Biochemist: How does a small protein hold on to helices whose hydrophobic side chains lie among charged and polar ones that are content in water? That is the problem posed by phage shock protein A (PspA) from Thermoanaerobacterium.

The target sequence is: MSLVKRISNIFKAKANDIVEKMEDPEDTLNYSLVEMRENLSKIKKSMLDVATLKKKLENELSDINIKISEYEKNAELALESGREDLAKASIQNKNDLIEKKTNLESQIKSIEEQLMNIEKSKEQMEDNLIKLQSKKEELITMKKVSDAQVMIKETLTGIANDTTDLGERIRNAEEKIKEKYAKSQAIDYMVDEGMLDNILDDGDNVEKELKEIEKQKRAEEEFEELKKRVAAKNQAIKE

The starting minibinder is: SEELTKQEKLVLAAYDLALEKGNYSAAIQIQVIYENADDENIEDQLFQLAEKHGLSEEVKKAKEEIYSQ

Backbone model:
Amino acid sequence: MSLVKRISNIFKAKANDIVEKMEDPEDTLNYSLVEMRENLSKIKKSMLDVATLKKKLENELSDINIKISEYEKNAELALESGREDLAKASIQNKNDLIEKKTNLESQIKSIEEQLMNIEKSKEQMEDNLIKLQSKKEELITMKKVSDAQVMIKETLTGIANDTTDLGERIRNAEEKIKEKYAKSQAIDYMVDEGMLDNILDDGDNVEKELKEIEKQKRAEEEFEELKKRVAAKNQAIKE
Amino acid sequence: SEELTKQEKLVLAAYDLALEKGNYSAAIQIQVIYENADDENIEDQLFQLAEKHGLSEEVKKAKEEIYSQ
């Protein structure tokens, strides 16, 4: 179970500062995604290198075990033949190999610990990548909403304030835009809490992204139609 | 209403430094690190990010000030 960190709400409250100051959030966040993917690739390469080394040491260990068995057999044969001098030499050779075996086993254990640590780092980076992708979409959406609010205000600055129905339409458009932003925040919270599937596992996240994109396109179309109607009212008033 | 831990203060200091420098990519990644990493790994990931974005010296100074209190 994932626990919500204590200061996460502070970050969500500061999101507006980020949105207002970013000129091109898609490019900025795509660069961050490229960086994370490069780091993940380096981790995967490091894992392969370390696993390859482990296999080489395991093969050496297997060869040493075979040689140890051979020296044991040679020592027995020497004793059966009355050659204690040869039996002692074989035991000495075996003991030298046992020392090498112990060293290899220690090295293999150390490598296994390194692989466990590298795998944990890989899993963390994969989770960070998923979260950054979700944050990118949230901030792009927030930027579009912020830009639309500015365009609405600028359009209306040139219109007389004596049209009562216009004020209500503006507030309704702003409410729809804020609702879309709140939904994006709710989706991000659900991902943070583990309520949604991992993006690597599932078409459900893809389907949700496609539905959100469609909703954004529909909202932009409604805004553009409103902008055209306001512009038409401005021209009719001047005529 | 609870006082922030030293780690939380460090994360917020690094976040604010990134924002002051206009490095919004770093700021967002700091948030992702804090929200996803185990508490014992946060500082390591934070300093790796800071080094990549040229913030190492400022984050080190912030850590020294925070942890000396």

Structural biologist: Every structure and outcome here is computed, with no binding measured. Each round is compared with the best design so far, the reference. Initially that is the starting binder, which has no reliable placement on PspA, so its contacts are unknown.

Biochemist: Would you expect aspartate in place of Lys52, in the binder's third helix, to destabilise the complex?

Structural biologist: No, predicted stability stays about the same, and the reference stands. Asp52 only grazes target Asn39.

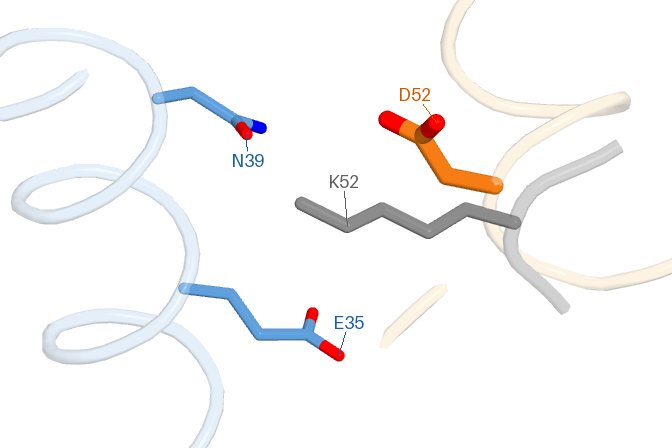
Aspartate (orange) in place of binder Lys52 (gray), with target Glu35 and Asn39 (blue). Dashes in these pictures mark polar contacts in a single prediction; a bond that most other predictions lack is treated as absent in the text.

Biochemist: Would valine in place of Ile42, in the same helix, tighten or loosen the grip?

Structural biologist: Neither, by prediction. The binder's placement stays uncertain, and isoleucine remains.

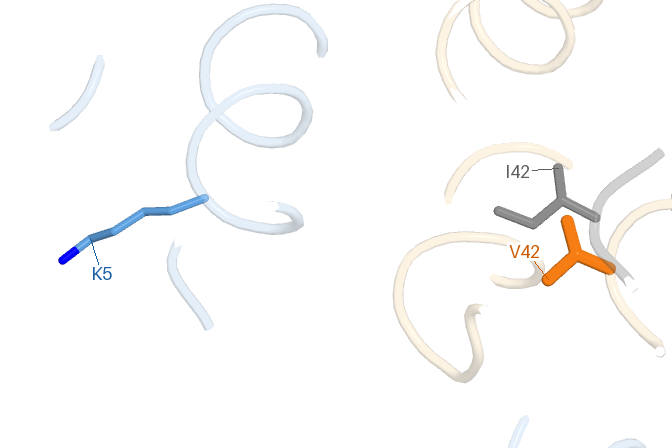
Valine in place of binder Ile42, with target Lys5.

Biochemist: So if I put valine, glutamate and glutamine in place of Gln29, Tyr34 and Glu35, respectively, in the binder's second helix, does binding go down?

Structural biologist: Yes, it is predicted to drop. No dependable contacts show which replacement is responsible.

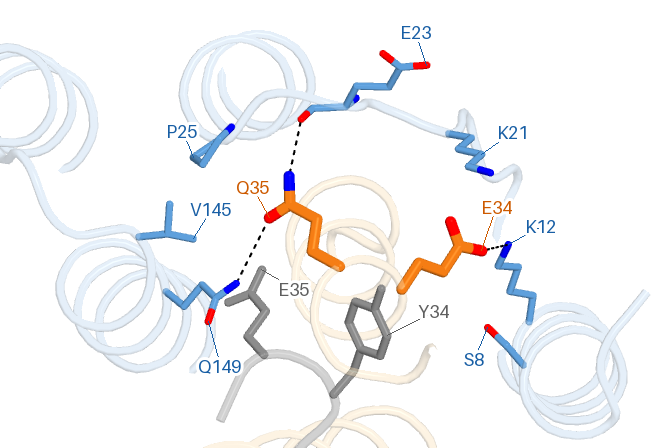
Glutamate and glutamine in place of binder Tyr34 and Glu35, with the old binder overlaid on the new pose and target residues including Ser8, Lys12 and Lys21.

Biochemist: Would tyrosine in place of binder Glu35, alone, be a step backward?

Structural biologist: Yes, modelled binding worsens, with no trustworthy pose to explain why.

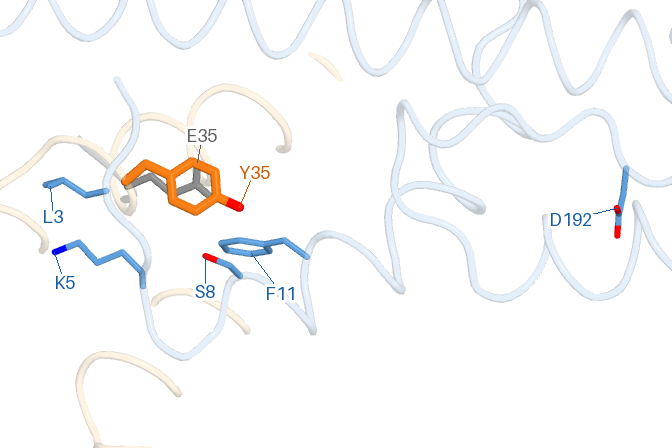
Tyrosine in place of binder Glu35, with target residues including Lys5, Ser8 and Phe11.

Biochemist: Take glutamate and tyrosine in place of Ile33 and Asn36 in the second helix, plus phenylalanine in place of Asp39 in the third. Would ordering that give me a better binder?

Structural biologist: No, a worse one is expected. Its docking is uncertain, so the cause is too.

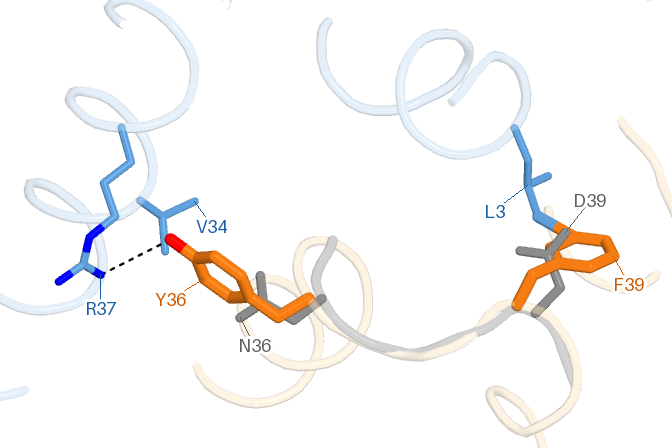
Tyrosine and phenylalanine in place of binder Asn36 and Asp39, with the old binder overlaid on the new pose and target Leu3, Val34 and Arg37.

Biochemist: Would phenylalanine, isoleucine and leucine in place of the binder's second-helix Tyr24, Gln29 and Tyr34 destabilise the complex?

Structural biologist: Yes, it is predicted to be destabilised. Shedding these polar groups brings no clear binding mode.

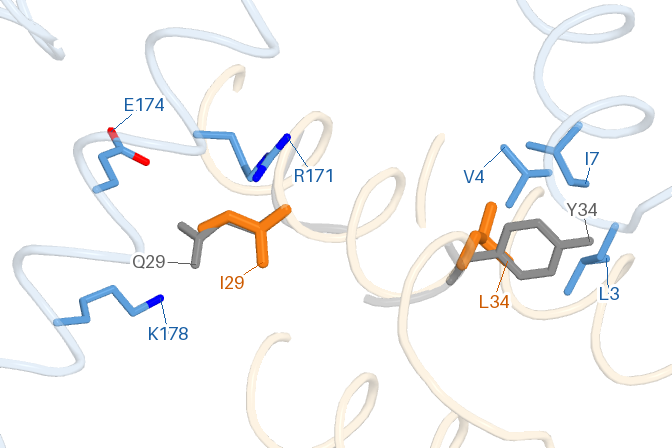
Leucine and isoleucine in place of binder Tyr34 and Gln29, with the old binder overlaid on the new pose and target residues including Leu3, Val4 and Ile7.

Biochemist: Would asparagine in place of binder Glu35 tighten or loosen the grip?

Structural biologist: Loosen it, in the model. Tyrosine also fares worse, so the acidic group may matter, though no reliable contacts confirm that.

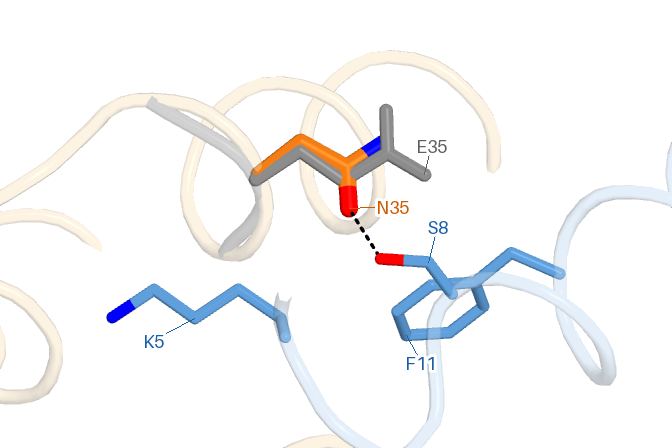
Asparagine in place of binder Glu35, with the old binder overlaid on the new pose and target Lys5, Ser8 and Phe11.

Biochemist: If I introduce arginine in place of Leu4, in the binder's opening loop, does binding go down?

Structural biologist: Yes, computed binding drops, for no evident structural reason. The starting design remains the reference.

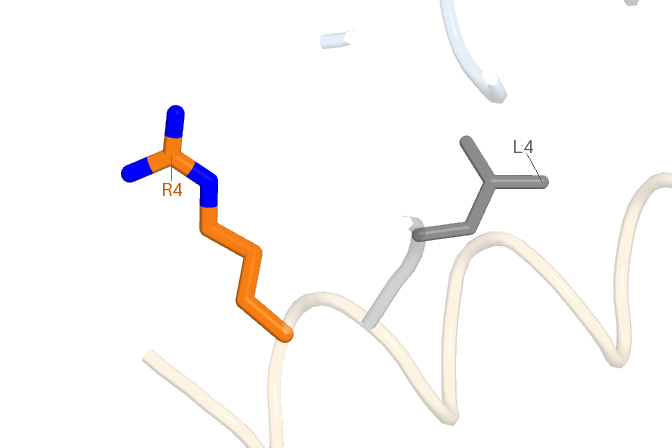
Arginine in place of binder Leu4, with the old binder overlaid on the new pose and no target residue close enough to draw.

Biochemist: Would glutamate in place of Asp38, in the loop before the binder's third helix, be a step backward?

Structural biologist: No, a predicted step forward, and it becomes the reference. The binder now has a credible placement. Glutamate carries the same charge one carbon farther out, but it only brushes target Gln124, which hardly explains the gain.

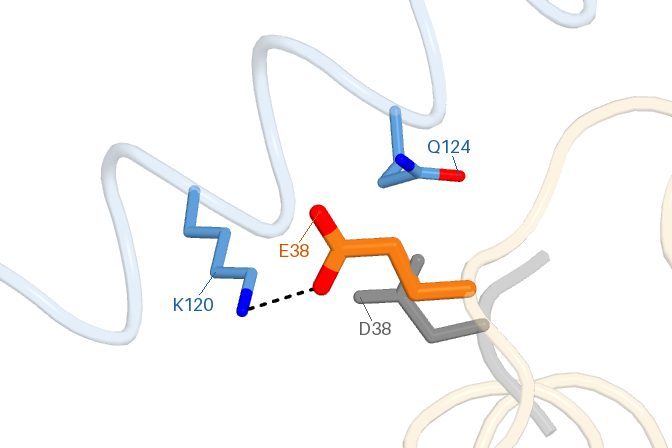
Glutamate in place of binder Asp38, with target Lys120 and Gln124.

Biochemist: Would ordering phenylalanine in place of both Asn41 and Gln45, with asparagine in place of Lys52, give me a better binder?

Structural biologist: All sit in the binder's third helix. Asn41 skims target Lys120, Gln45 hydrogen-bonds to target Asn128, and Lys52 rests against target Glu35. Yes, a better binder is predicted, and all three replacements carry forward.

Phe41 lies against target Lys120, Ser121 and Gln124, Phe45 against target Ser121, Gln124 and Met125, and Asn52 hydrogen-bonds to target Asn39. Binder Gln29 and Glu35 gain contact with target Ser32 and Phe11, respectively. The backbone of binder Glu38 hydrogen-bonds to target Gln124, while binder Asn36 loses its bond to target Asp127's backbone. The rings plausibly cover methionine and the carbon portions of polar side chains, but no single replacement can take the credit.

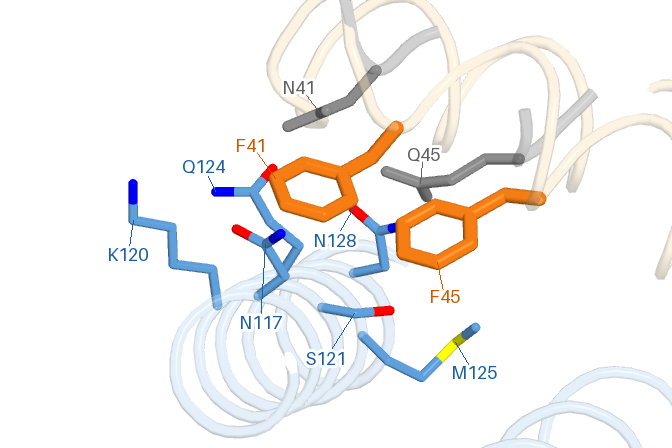
Phenylalanines in place of binder Asn41 and Gln45, with target residues including Lys120, Ser121, Gln124 and Met125.

Biochemist: Would you expect methionine in place of binder Gln48 to destabilise the complex?

Structural biologist: That third-helix glutamine leans on target Asn39. No, the modelled complex is stabilised, making this the reference. Met48 keeps that contact and adds target Lys42 and Ile43, while binder Gln29 gains target Met36. A flexible, nonpolar chain probably suits the isoleucine and the lysine's carbon stem better than an amide does.

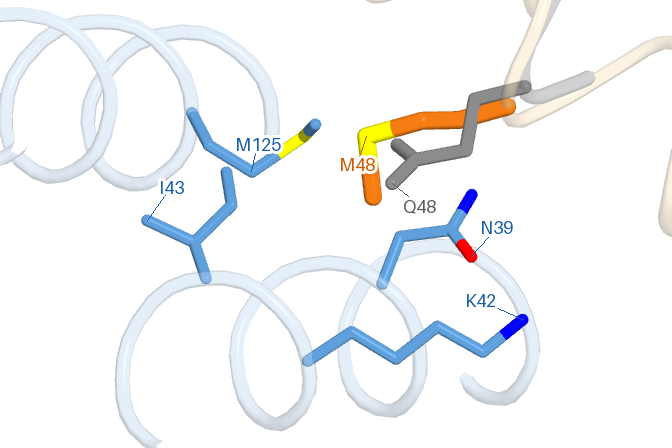
Methionine in place of binder Gln48, with target Asn39, Lys42, Ile43 and Met125.

Biochemist: Would lysine, threonine and leucine in place of binder Glu8, Ile33 and Phe41 tighten or loosen the grip?

Structural biologist: Glu8, in the first helix, forms a salt bridge with target Arg6. Ile33 grazes target Asn128, and Phe41 covers target Lys120, Ser121 and Gln124. The predicted grip loosens greatly, and the pose becomes unreliable. Lysine may repel the arginine, and leucine may cover less than the ring, but their effects cannot be separated from threonine's.

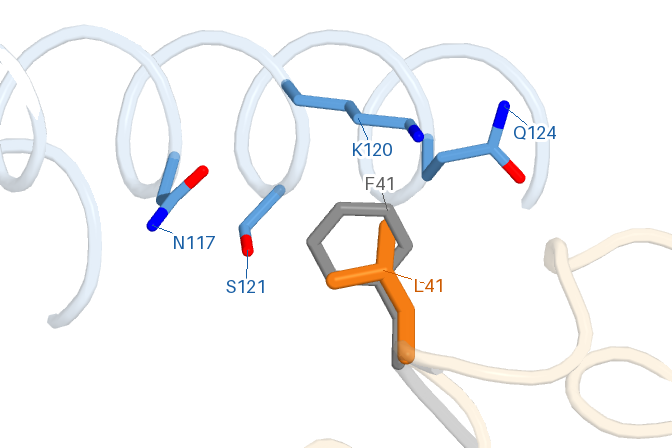
Leucine in place of binder Phe41, with target Asn117, Lys120, Ser121 and Gln124.

Biochemist: So if I introduce serine in place of binder Ala37, does binding go down?

Structural biologist: This loop alanine has only glancing contact with target Lys5, Gln124 and Asn128. No, predicted binding goes up, and serine joins the reference. Ser37 hydrogen-bonds to target Asn128 and, through its backbone, to target Lys5. Binder Asn36 regains its bond to target Asp127's backbone, although binder Val32 loses touch with target Lys135. The small hydroxyl seems to supply a polar partner without crowding.

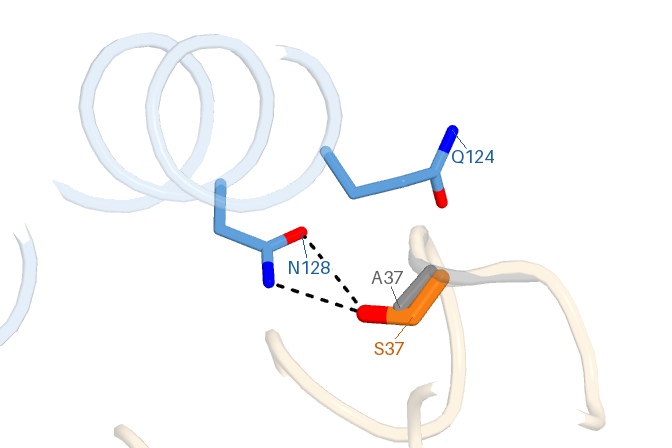
Serine in place of binder Ala37, with target Gln124 and Asn128.

Biochemist: Would glutamine in place of Val32, in the binder's second helix, be a step backward?

Structural biologist: Valine nestles against target Asn128 and Leu132. Yes, modelled binding worsens sharply. Gln32 meets target Lys135 instead. Binder Asn36 loses its hydrogen bonds to target Asp127 and Asn128, and binder Gln29 leaves target Met36 while gaining a hydrogen bond to target Ser32. The longer, polar chain probably fits poorly and unsettles its neighbours.

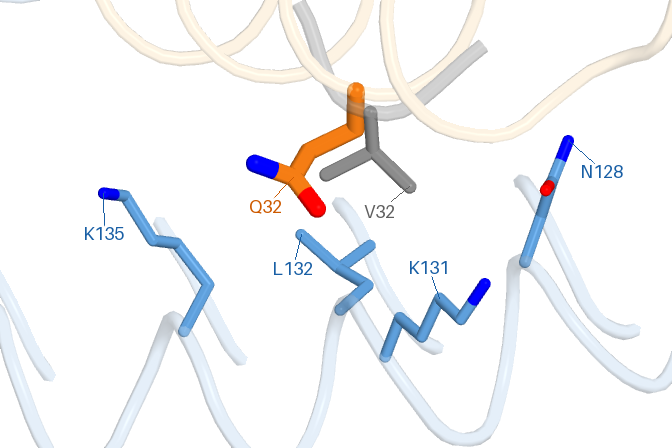
Glutamine in place of binder Val32, with target Asn128, Lys131, Leu132 and Lys135.

Biochemist: Would ordering tyrosine, leucine and arginine in place of binder Glu8, Tyr34 and Phe41 give me something better?

Structural biologist: Glu8 pairs with target Arg6, and Phe41 covers the patch around target Lys120. Tyr34 lies against target Lys5, Ile7 and Phe11, hydrogen-bonding to the backbone of target Arg6 and Ile7 and, through its own backbone, to Lys5. No, a far worse binder is expected, with no dependable placement. Losing the salt bridge, losing Tyr34's ring and hydroxyl, or putting arginine near lysine could each contribute.

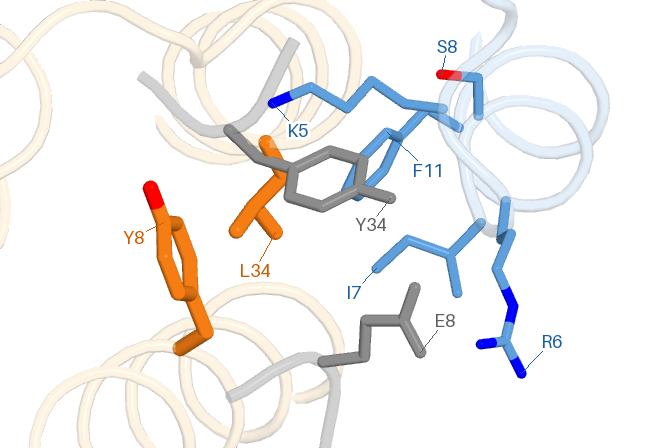
Leucine and tyrosine in place of binder Tyr34 and Glu8, overlaid on the earlier pose, with target Lys5, Arg6, Ile7, Ser8 and Phe11.

Biochemist: Would tyrosine in place of binder Val32, beside target Asn128 and Leu132, destabilise the complex?

Structural biologist: Yes, severely, according to the prediction, and no convincing pose remains. Tyrosine and glutamine are both larger and more polar than valine, suggesting that this spot needs something compact and nonpolar.

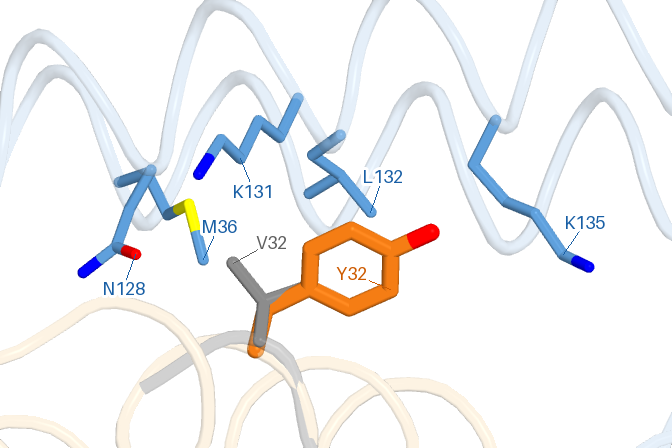
Tyrosine in place of binder Val32, with target residues including Met36, Asn128 and Leu132.

Biochemist: Would serine in place of binder Asn36 tighten or loosen the grip?

Structural biologist: That second-helix asparagine hydrogen-bonds to target Asn128 and the backbone of target Asp127, and touches target Lys131. Neither, by prediction, so asparagine stays. Ser36 rests against target Asn128 and Lys131 without those bonds, suggesting they add little overall.

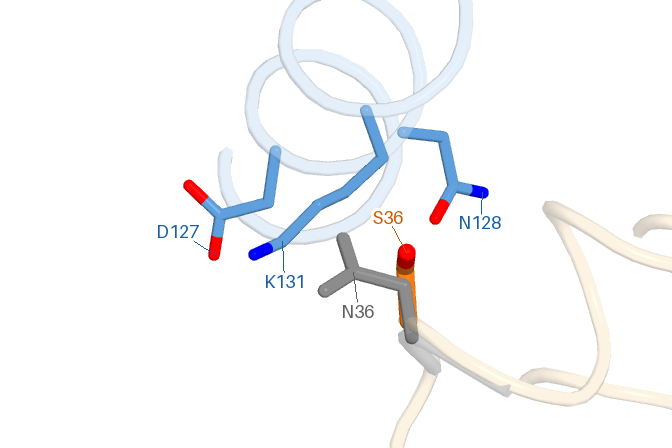
Serine in place of binder Asn36, with target Asp127, Asn128 and Lys131.

Biochemist: If I introduce leucine in place of binder Asn52, does binding go down?

Structural biologist: Asn52 now hydrogen-bonds to target Asn39 and Lys42. No, computed binding holds steady, and the reference is unchanged. Leu52 sits against target Glu35 and Asn39. Binder Ser25 gains a hydrogen bond to target Glu35, while binder Met48 loses target Lys42. The gains and losses may cancel.

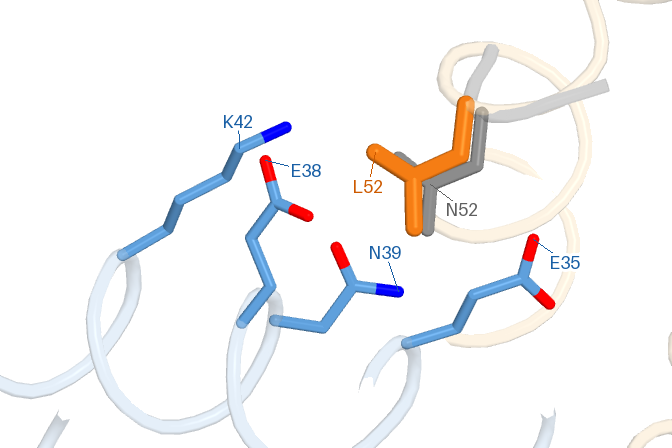
Leucine in place of binder Asn52, with target Glu35, Glu38, Asn39 and Lys42.

Biochemist: Which design comes out best?

Structural biologist: The binder carrying Ser37, Glu38, Phe41, Phe45, Met48 and Asn52. It is predicted to be far better than the start, with a confidently modelled interface.

Its sequence is: SEELTKQEKLVLAAYDLALEKGNYSAAIQIQVIYENSEDEFIEDFLFMLAENHGLSEEVKKAKEEIYSQ

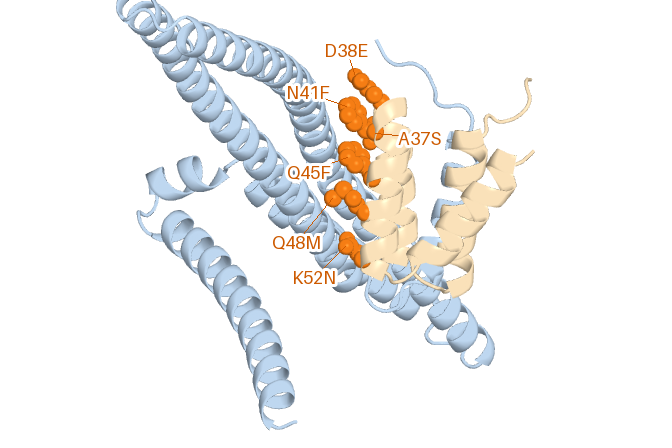
The final complex, with the target pale blue, the binder pale orange and side chains that differ from the start as orange spheres.

Biochemist: What does this target want from a binder?

Structural biologist: The predictions favor nonpolar packing edged with polar partners. On the binder's third helix, that means flexible Met48 against target Ile43, and aromatic Phe41 and Phe45 around target Ser121 and Gln124, though the rings are supported only as part of a group. In the preceding loop, they favor a small hydroxyl at 37 and glutamate over aspartate at 38.

Binder Glu8, Tyr34 and Glu35 hold the target's amino-terminal stretch and look worth keeping, though only Glu35 is replaced alone, and only in the starting design. Binder positions 36 and 52 appear more forgiving. The predictions argue against larger, more polar residues in place of binder Val32, and against combinations that remove both Glu8's charge and Phe41's ring.